# Tuning a nanobody against a bacterial pyruvate dehydrogenase subunit

A proline sits in a loop on the target's surface, a small nonpolar ring in a neighbourhood full of glutamates. Along with a leucine and an isoleucine, it gives a binder something greasy to touch at a largely acidic site. The target is the beta subunit of a bacterial pyruvate dehydrogenase E1 component, and the sequence here may be just one domain of it.

Target sequence: MVKNVIMPKVSDVMENGTVASWLKKEGDKVEKGEPLLEIEVEKAIMEIESEYDGYLRKILVKEGETVPVGTILAYITDTLDENIPE

The binder is a nanobody, a single antibody domain of 123 residues.

Starting sequence: QVQLQESGGGLVQPGGSLRLSCAASGFKLKFYGMSWVRQAPGEGREWVSDIGRKDGSTFYADSVKGRFTIARDNVKNTLYLLMDSLKSDDTAVYYCARIRPGTSGDGREYDHWGQGTQVTVSS

Modelled complex:
């Protein structure tokens, strides 16, 4: 099952966030609660933890890119063999 | 909400032992590197020990090697510092601190700190 990692809304006034760094690579196993990436919002850096157990299959938004809240940043799947969008 | 709460400090004679605890909430300790850092009165903060986020590797300042042991209990979500052979120079407030993911070693940065627990070593 494909699960979406999205740019979260971390403040009431947030409209956009920037991916500061990815802490995991495509193909990596991830666990719920494990830090996946850092984002920059309003000059603060914060860690975004995985909401899912699984495998990080594809990163859609690269380091340095600014995207709106709700943008899909990456796909996580239960197994490495699952089809992913695209 | 990330919170870190130290306990276990107190007054001890030279040569004595203490175990400090750092209860973590709002995150899983197993996924983060952690440090103990101490501050003596009138001094800057001094790094004491790290435990790594991935493999649990441990590192110590030269001043405490062989006397202190850092450990964590992922079930209780608690970090420990076992302190043996205590000296007057060990007198300080001891803080646990969470290492910001993506930083390590000499480049480590902390994103959360506890309030500290006082250790006093006196005859």
């Amino acid at each position: 099952m494909v699960k979406n990692v999205i740019m979260p809304k971390v403040s009431d006034v947030m409209e956009n966030g920037t991916v500061a760094s990815w802490l995991k690579k495509e193909g990596d196993k991830v666990e719920k609660g494990e830090p996946l990436l850092e984002i920059e919002v309003e000059k603060a850096i914060m860690e975004i933890e995985s909401e899912y157990d699984g495998y990080l299959r594809k990163i859609l938004v690269k380091e340095g890119e600014t995207v709106p809240v709700g943008t899909i940043l990456a796909y996580i799947t239960d197994t490495l063999d699952e089809n992913i969008p695209e | 909400q990330v919170q870190l709460q130290e306990s276990g400090g107190g007054l001890v004679q030279p040569g004595g032992s203490l175990r400090l605890s750092c209860a973590a909430s709002g995150f899983k300790l197993k996924f983060y590197g952690m440090s103990w850092v101490r501050q003596a009165p009138g001094e800057g903060r001094e790094w004491v020990s790290d435990i790594g986020r991935k493999d649990g590797s441990t590192f110590y300042a030269d001043s405490v090697k062989g006397r202190f042991t850092i450990a964590r209990d992922n079930v209780k979500n608690t970090l420990y510092l076992l302190m043996d052979s205590l000296k007057s120079d060990d007198t300080a407030v001891y803080y646990c601190a969470r290492i910001r993911p993506g930083t390590s070693g000499d480049g480590r940065e902390y994103d959360h700190w506890g309030q500290g627990t006082q250790v006093t070593v006196s005859s």

Every structure and every change in binding described here is computed, and none is measured. Residues are numbered sequentially along each chain, not by an antibody scheme.

The starting nanobody meets the target with two loops. In CDR1, K28, K30, F31 and Y32 face the target's loop from E31 to P35 and the nearby E49. In CDR3, R98, R100, P101 and D111 face a region that includes the target's L23, E38 and E47. Each mutant is made from the running best, initially the starting design, and compared with it.

Mutant 1. Predicted binding verdict, P101→R in the binder: worsened. The CDR3 proline rests against the target's L23, P35 and E47, and the arginine mutant cannot be placed reliably. A positive charge might seem a natural match for an acidic site, but this spot probably suits a compact ring better than a long, flexible chain.

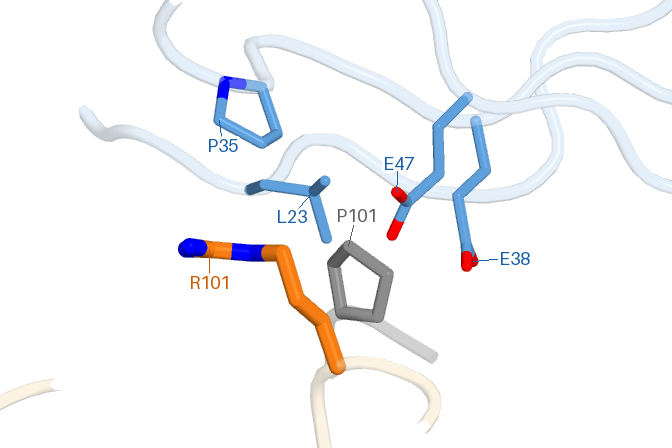
P101→R beside target L23, P35, E38 and E47, with the old side chain in gray, the new one in orange and the target's residues in blue. These views use one predicted model apiece and draw its polar contacts as dashes; the text goes by what most predictions agree on, which may be fewer bonds.

Mutant 2. Change: R100→Q. Expected effect on the binder's hold on the target: looser. R100, in CDR3, forms a salt bridge with the target's E38. Glutamine can make hydrogen bonds but is shorter and neutral, so the lost charge pairing is a likely cause, although the mutant's own contacts are uncertain.

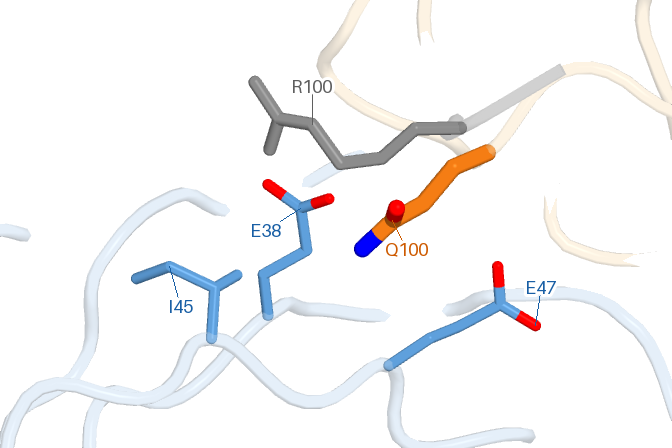
R100→Q with target E38, I45 and E47.

Mutant 3. Per the model, binding after K30→G, relative to the running best, moves downward. This CDR1 lysine pairs with the target's E31. Glycine has no side chain to offer the carboxylate and may also make the loop floppier. With no dependable structure for the mutant, either effect could be responsible.

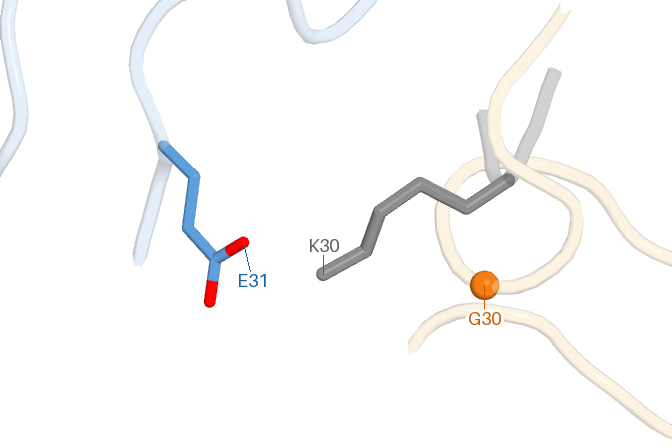
K30→G with target E31.

Mutant 4. The computed verdict on Y32→D in the binder: binding worsens. The CDR1 tyrosine lies against the target's P35 and hydrogen-bonds to E49. Where the aspartate settles is unclear, but it removes the ring and brings a negative charge toward a glutamate, both plausible costs.

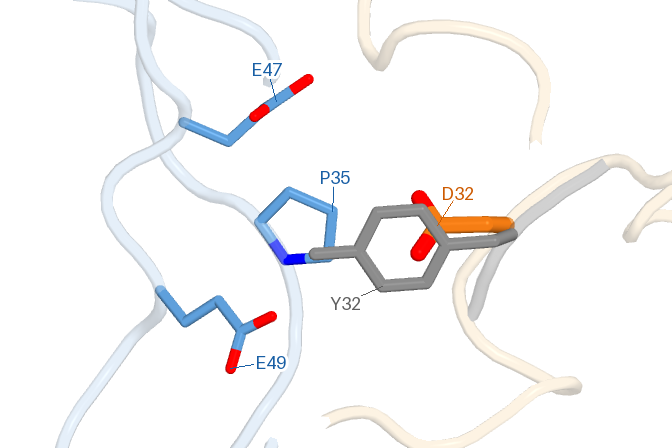
Y32→D, laid onto the earlier design's pose, with target P35, E47 and E49.

Mutant 5. Change: G102→L. Predicted effect on the binder's hold: tighter. The CDR3 glycine only grazes the target's L23, whereas leucine settles against it. The binder's R100 also gains contact with the target's I45. Covering this nonpolar surface probably accounts for the gain. The mutant becomes the running best, and L102 is carried forward.

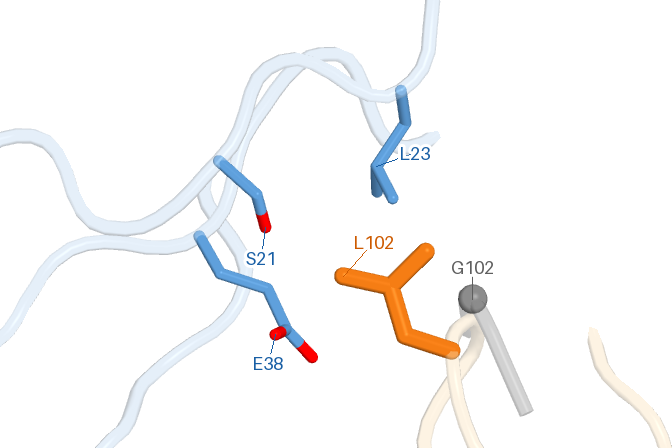
G102→L with target S21, L23 and E38.

Mutant 6. Per the model, Y32→K moves binding downward from the running best. Here the tyrosine touches the target's P35 and E49 and keeps its hydrogen bond to the latter. Lysine could in principle pair with E49, but no trustworthy arrangement emerges. A complementary charge seems a poor substitute for the broad face of a ring.

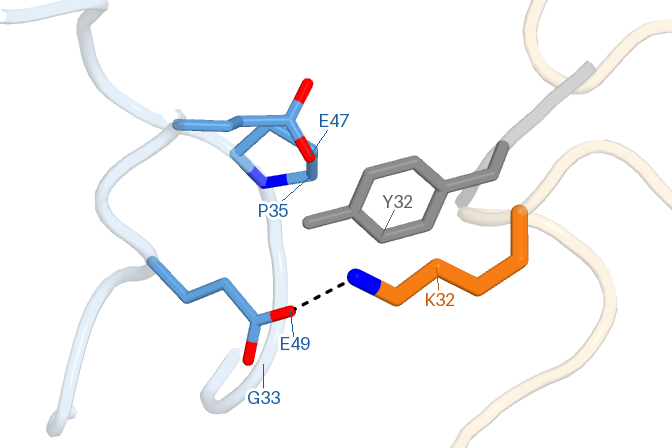
Y32→K with target G33, P35, E47 and E49.

Mutant 7. Predicted binding verdict, F31→Y in the binder: greatly worsened. F31, in CDR1, nestles along the target's E31, G33, E34 and P35. Tyrosine adds only a hydroxyl, which may lack room there or be buried without a partner. The mutant's geometry is unresolved, so the contacts do not explain the size of the drop.

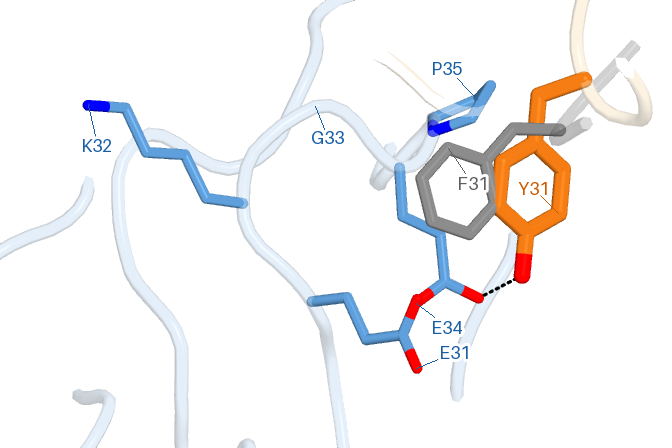
F31→Y with target E31, K32, G33, E34 and P35.

Mutant 8. Change: Y32→G. Modelled effect on the binder's hold: much looser. Glycine removes both the ring that meets the target's P35 and the hydroxyl available to E49, and the resulting complex is uncertain. Extra flexibility in CDR1 may compound the loss.

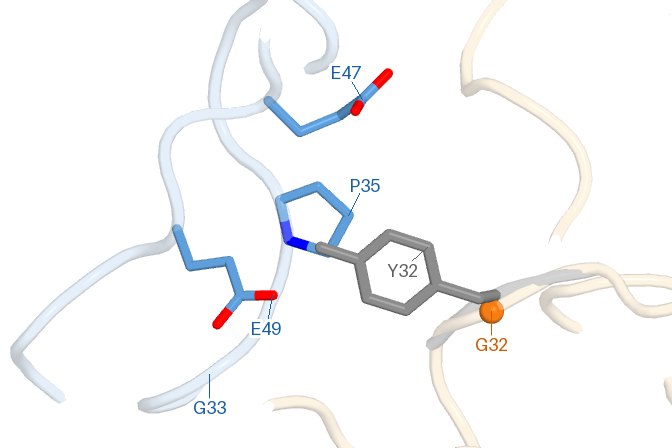
Y32→G, overlaid on the earlier design's pose, with target G33, P35, E47 and E49.

Mutant 9. Computed binding after P101→L falls below that of the running best. Leucine is nonpolar and might be expected to inherit the proline's contacts with the target's L23, P35 and E47, yet the model finds no convincing fit. This suggests that proline's shape, or the restraint it puts on the backbone, matters beyond simple greasiness.

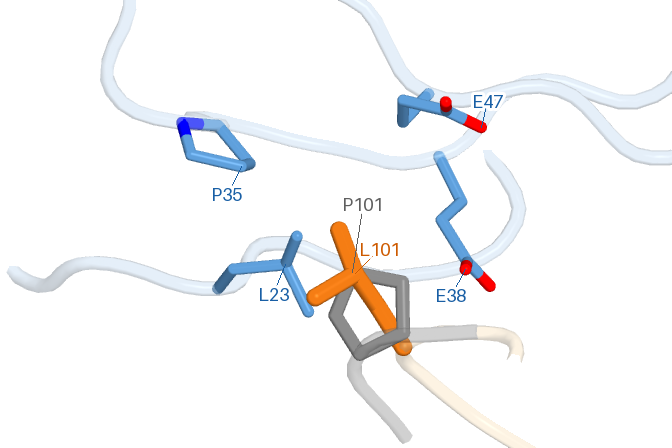
P101→L with target L23, P35, E38 and E47.

Mutant 10. The predicted verdict on R100→F in the binder: binding worsens sharply. In the running best, the arginine lies along the target's E38 and I45 while forming its salt bridge with E38. Phenylalanine might suit the isoleucine but cannot answer the glutamate's charge. That is an inference, since its placement is unreliable.

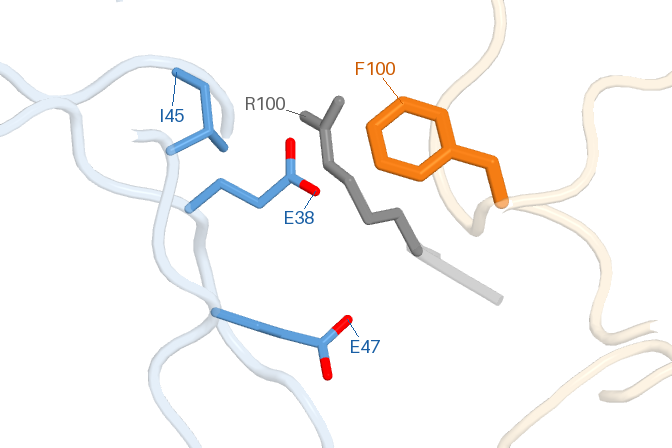
R100→F with target E38, I45 and E47.

Mutant 11. Change: R98→Q. Expected effect on the binder's hold: far looser. R98, at the base of CDR3, makes a salt bridge with the target's E47, and the mutant yields no clear bound structure. The binder's D111 is also near E47, so losing the arginine may both break an attraction and leave neighbouring negative charges unbalanced.

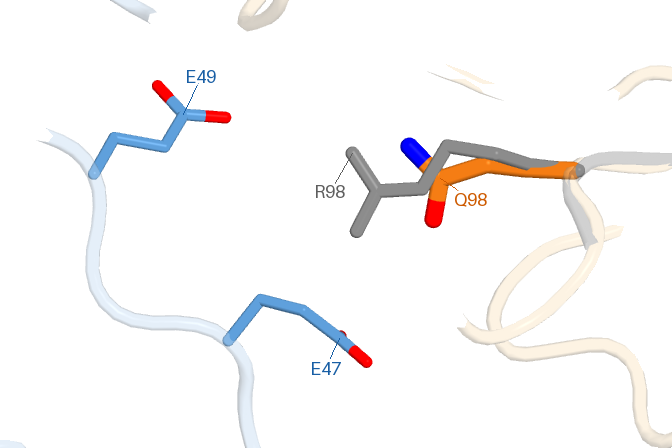
R98→Q, laid onto the earlier design's pose, with target E47 and E49.

Mutant 12. Per the model, binding after R100→P moves steeply downward. Proline has neither the charge to pair with the target's E38 nor the length that arginine stretches across I45. Placed directly before the binder's P101, it may also distort CDR3, though the structure is too uncertain to tell.

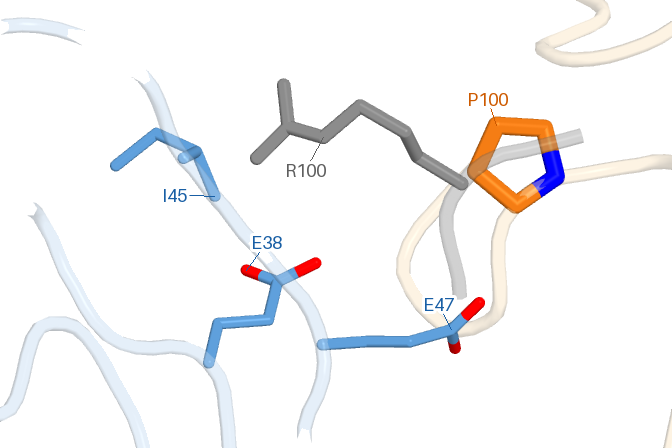
R100→P with target E38, I45 and E47.

Mutant 13. Predicted binding verdict, D111→N in the binder: greatly improved. The CDR3 aspartate holds a negative charge close to the target's E47. Asparagine is almost the same size but neutral, and it hydrogen-bonds to that glutamate. The binder's Y32 now reaches E47 as well. Relief of charge repulsion is the likely explanation. The new running best carries both L102 and N111.

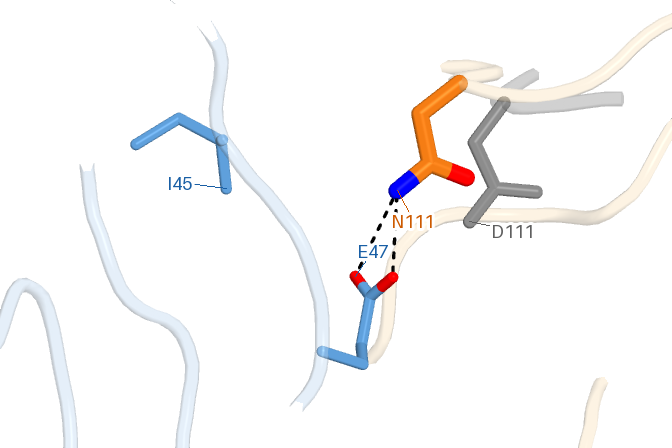
D111→N with target I45 and E47.

Mutant 14. Change: P101→L, now alongside N111. Computed effect on the binder's hold: much looser. In this running best, proline touches the target's L23 and E47. Leucine meets P35 and E47 and makes a backbone hydrogen bond to E47, but leaves L23. Elsewhere, the binder's L102 gains contact with E38, while its Y32 and R100 lose their close packing against E49 and E38, respectively. The new contacts apparently fail to repay the disturbance to their neighbours.

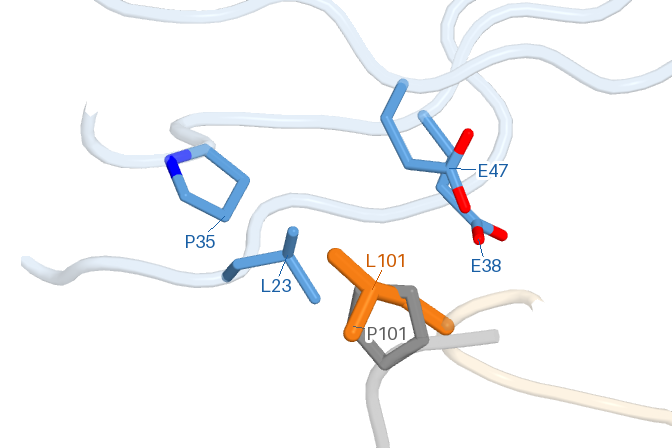
P101→L in the N111 design, with target L23, P35, E38 and E47.

Mutant 15. Modelled binding after R100→G drops far below the running best. The salt bridge to the target's E38 and the arginine's contact with I45 disappear, and glycine merely brushes E47. The binder's P101 picks up I45, but both P101 and L102 come away from the target's L23, and Y32 no longer presses on E49. The arginine seems to help position the surrounding interface.

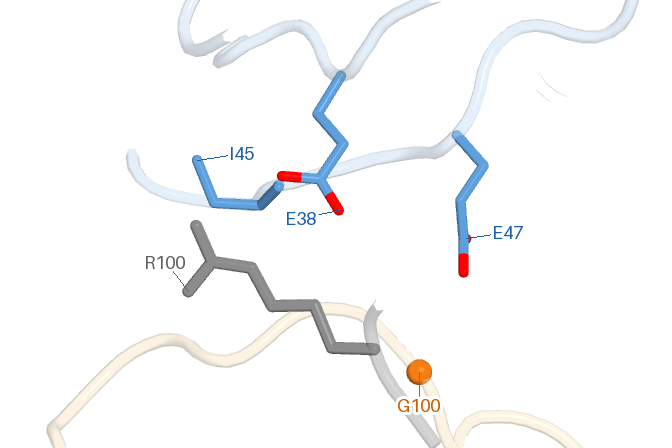
R100→G with target E38, I45 and E47.

Mutant 16. Computed binding verdict, P101→Y in the binder: greatly worsened. A bulky aromatic side chain replaces the small ring lodged against the target's L23 and E47, and the model cannot settle on a bound arrangement. As with arginine and leucine, added bulk and lost backbone restraint are the probable problems.

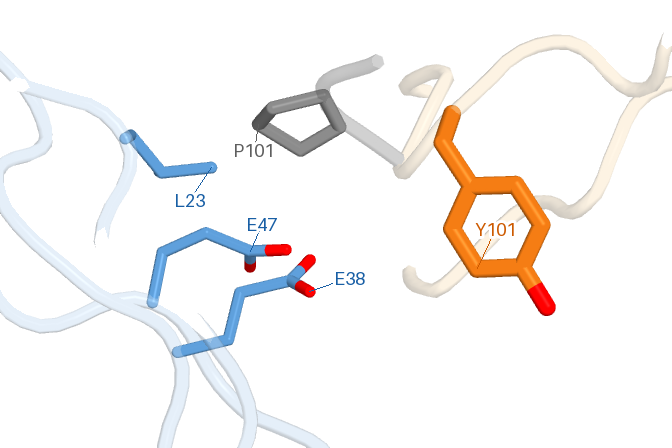
P101→Y, overlaid on the earlier design's pose, with target L23, E38 and E47.

Mutant 17. Change: Y32→K, this time with N111 present. Predicted effect on the binder's hold: far looser. The tyrosine now spans the target's P35, E47 and E49, still hydrogen-bonding to E49, while the lysine's contacts cannot be assigned. The penalty is larger than for the same mutation earlier, perhaps because the ring now has more to lose.

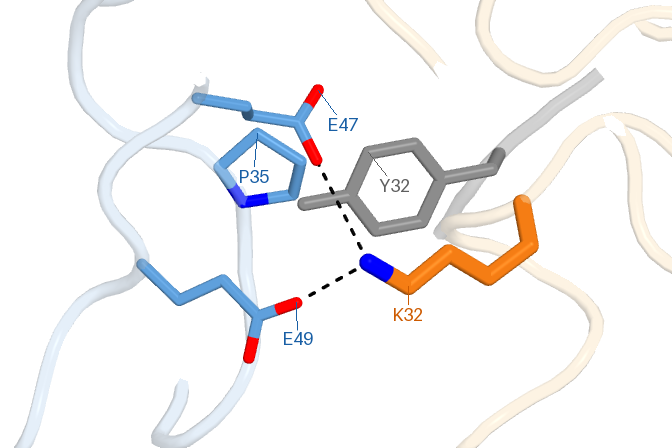
Y32→K in the N111 design, with target P35, E47 and E49.

Mutant 18. Per the model, binding after N111→K moves neither up nor down to any clear degree. The hydrogen bond to the target's E47 gives way to one with the backbone of I45, and the binder's Y32 loses its contact with E47. Since an amide and an amine fare about equally, the main need here is probably the absence of negative charge. The running best keeps N111.

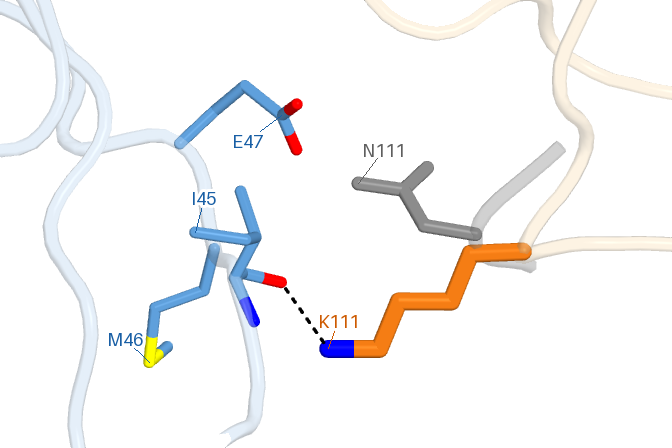
N111→K with target I45, M46 and E47.

Mutant 19. The predicted verdict on R100→I in the binder: binding worsens greatly. Isoleucine is short, branched and uncharged, so it is unlikely to span the target's I45 and E38 as arginine does, and it cannot form the salt bridge. Its actual position remains in doubt.

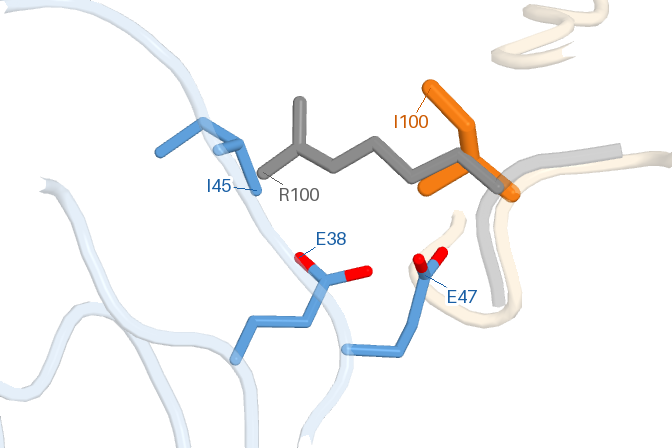
R100→I with target E38, I45 and E47.

The best design overall is mutant 13, which carries G102→L and D111→N. It is predicted to bind far better than the starting design, and its interface is modelled with confidence.

Final sequence: QVQLQESGGGLVQPGGSLRLSCAASGFKLKFYGMSWVRQAPGEGREWVSDIGRKDGSTFYADSVKGRFTIARDNVKNTLYLLMDSLKSDDTAVYYCARIRPLTSGDGREYNHWGQGTQVTVSS

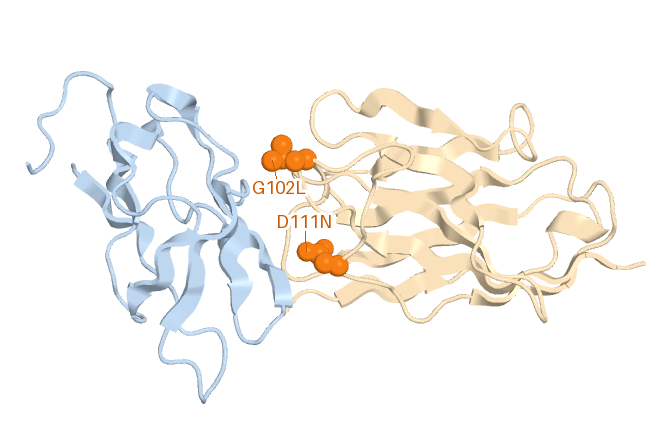
The whole final complex, with the target in pale blue, the binder in pale orange and the side chains of L102 and N111 as orange spheres.

## What this target wants from a binder

The predictions favor positive side chains aimed at particular glutamates: the binder's K30 at the target's E31, R98 at E47 and R100 at E38. The evidence is broadest at position 100, where polar, aromatic, branched and small replacements all weaken computed binding. Near E47, position 111 does better with a neutral or positive hydrogen-bond donor than with an acid.

They also favor closely fitted shapes over the nonpolar parts of the site. In the binder, that means phenylalanine at 31 along the loop leading to the target's P35, tyrosine at 32 to cover P35 and hydrogen-bond to E49, a compact proline at 101, and a nonpolar side chain such as leucine at 102 against L23. The binder's K28 hydrogen-bonds to the backbone of the target's K32, but no mutant tests its importance.

On these predictions, the things to avoid are acidic side chains facing E47 or E49, a hydroxyl on the ring at 31, larger residues at 101 and the loss of any existing salt bridge. Even on so acidic a surface, trading the fitted ring at 32 or 101 for a positive charge is expected to loosen the binder's hold.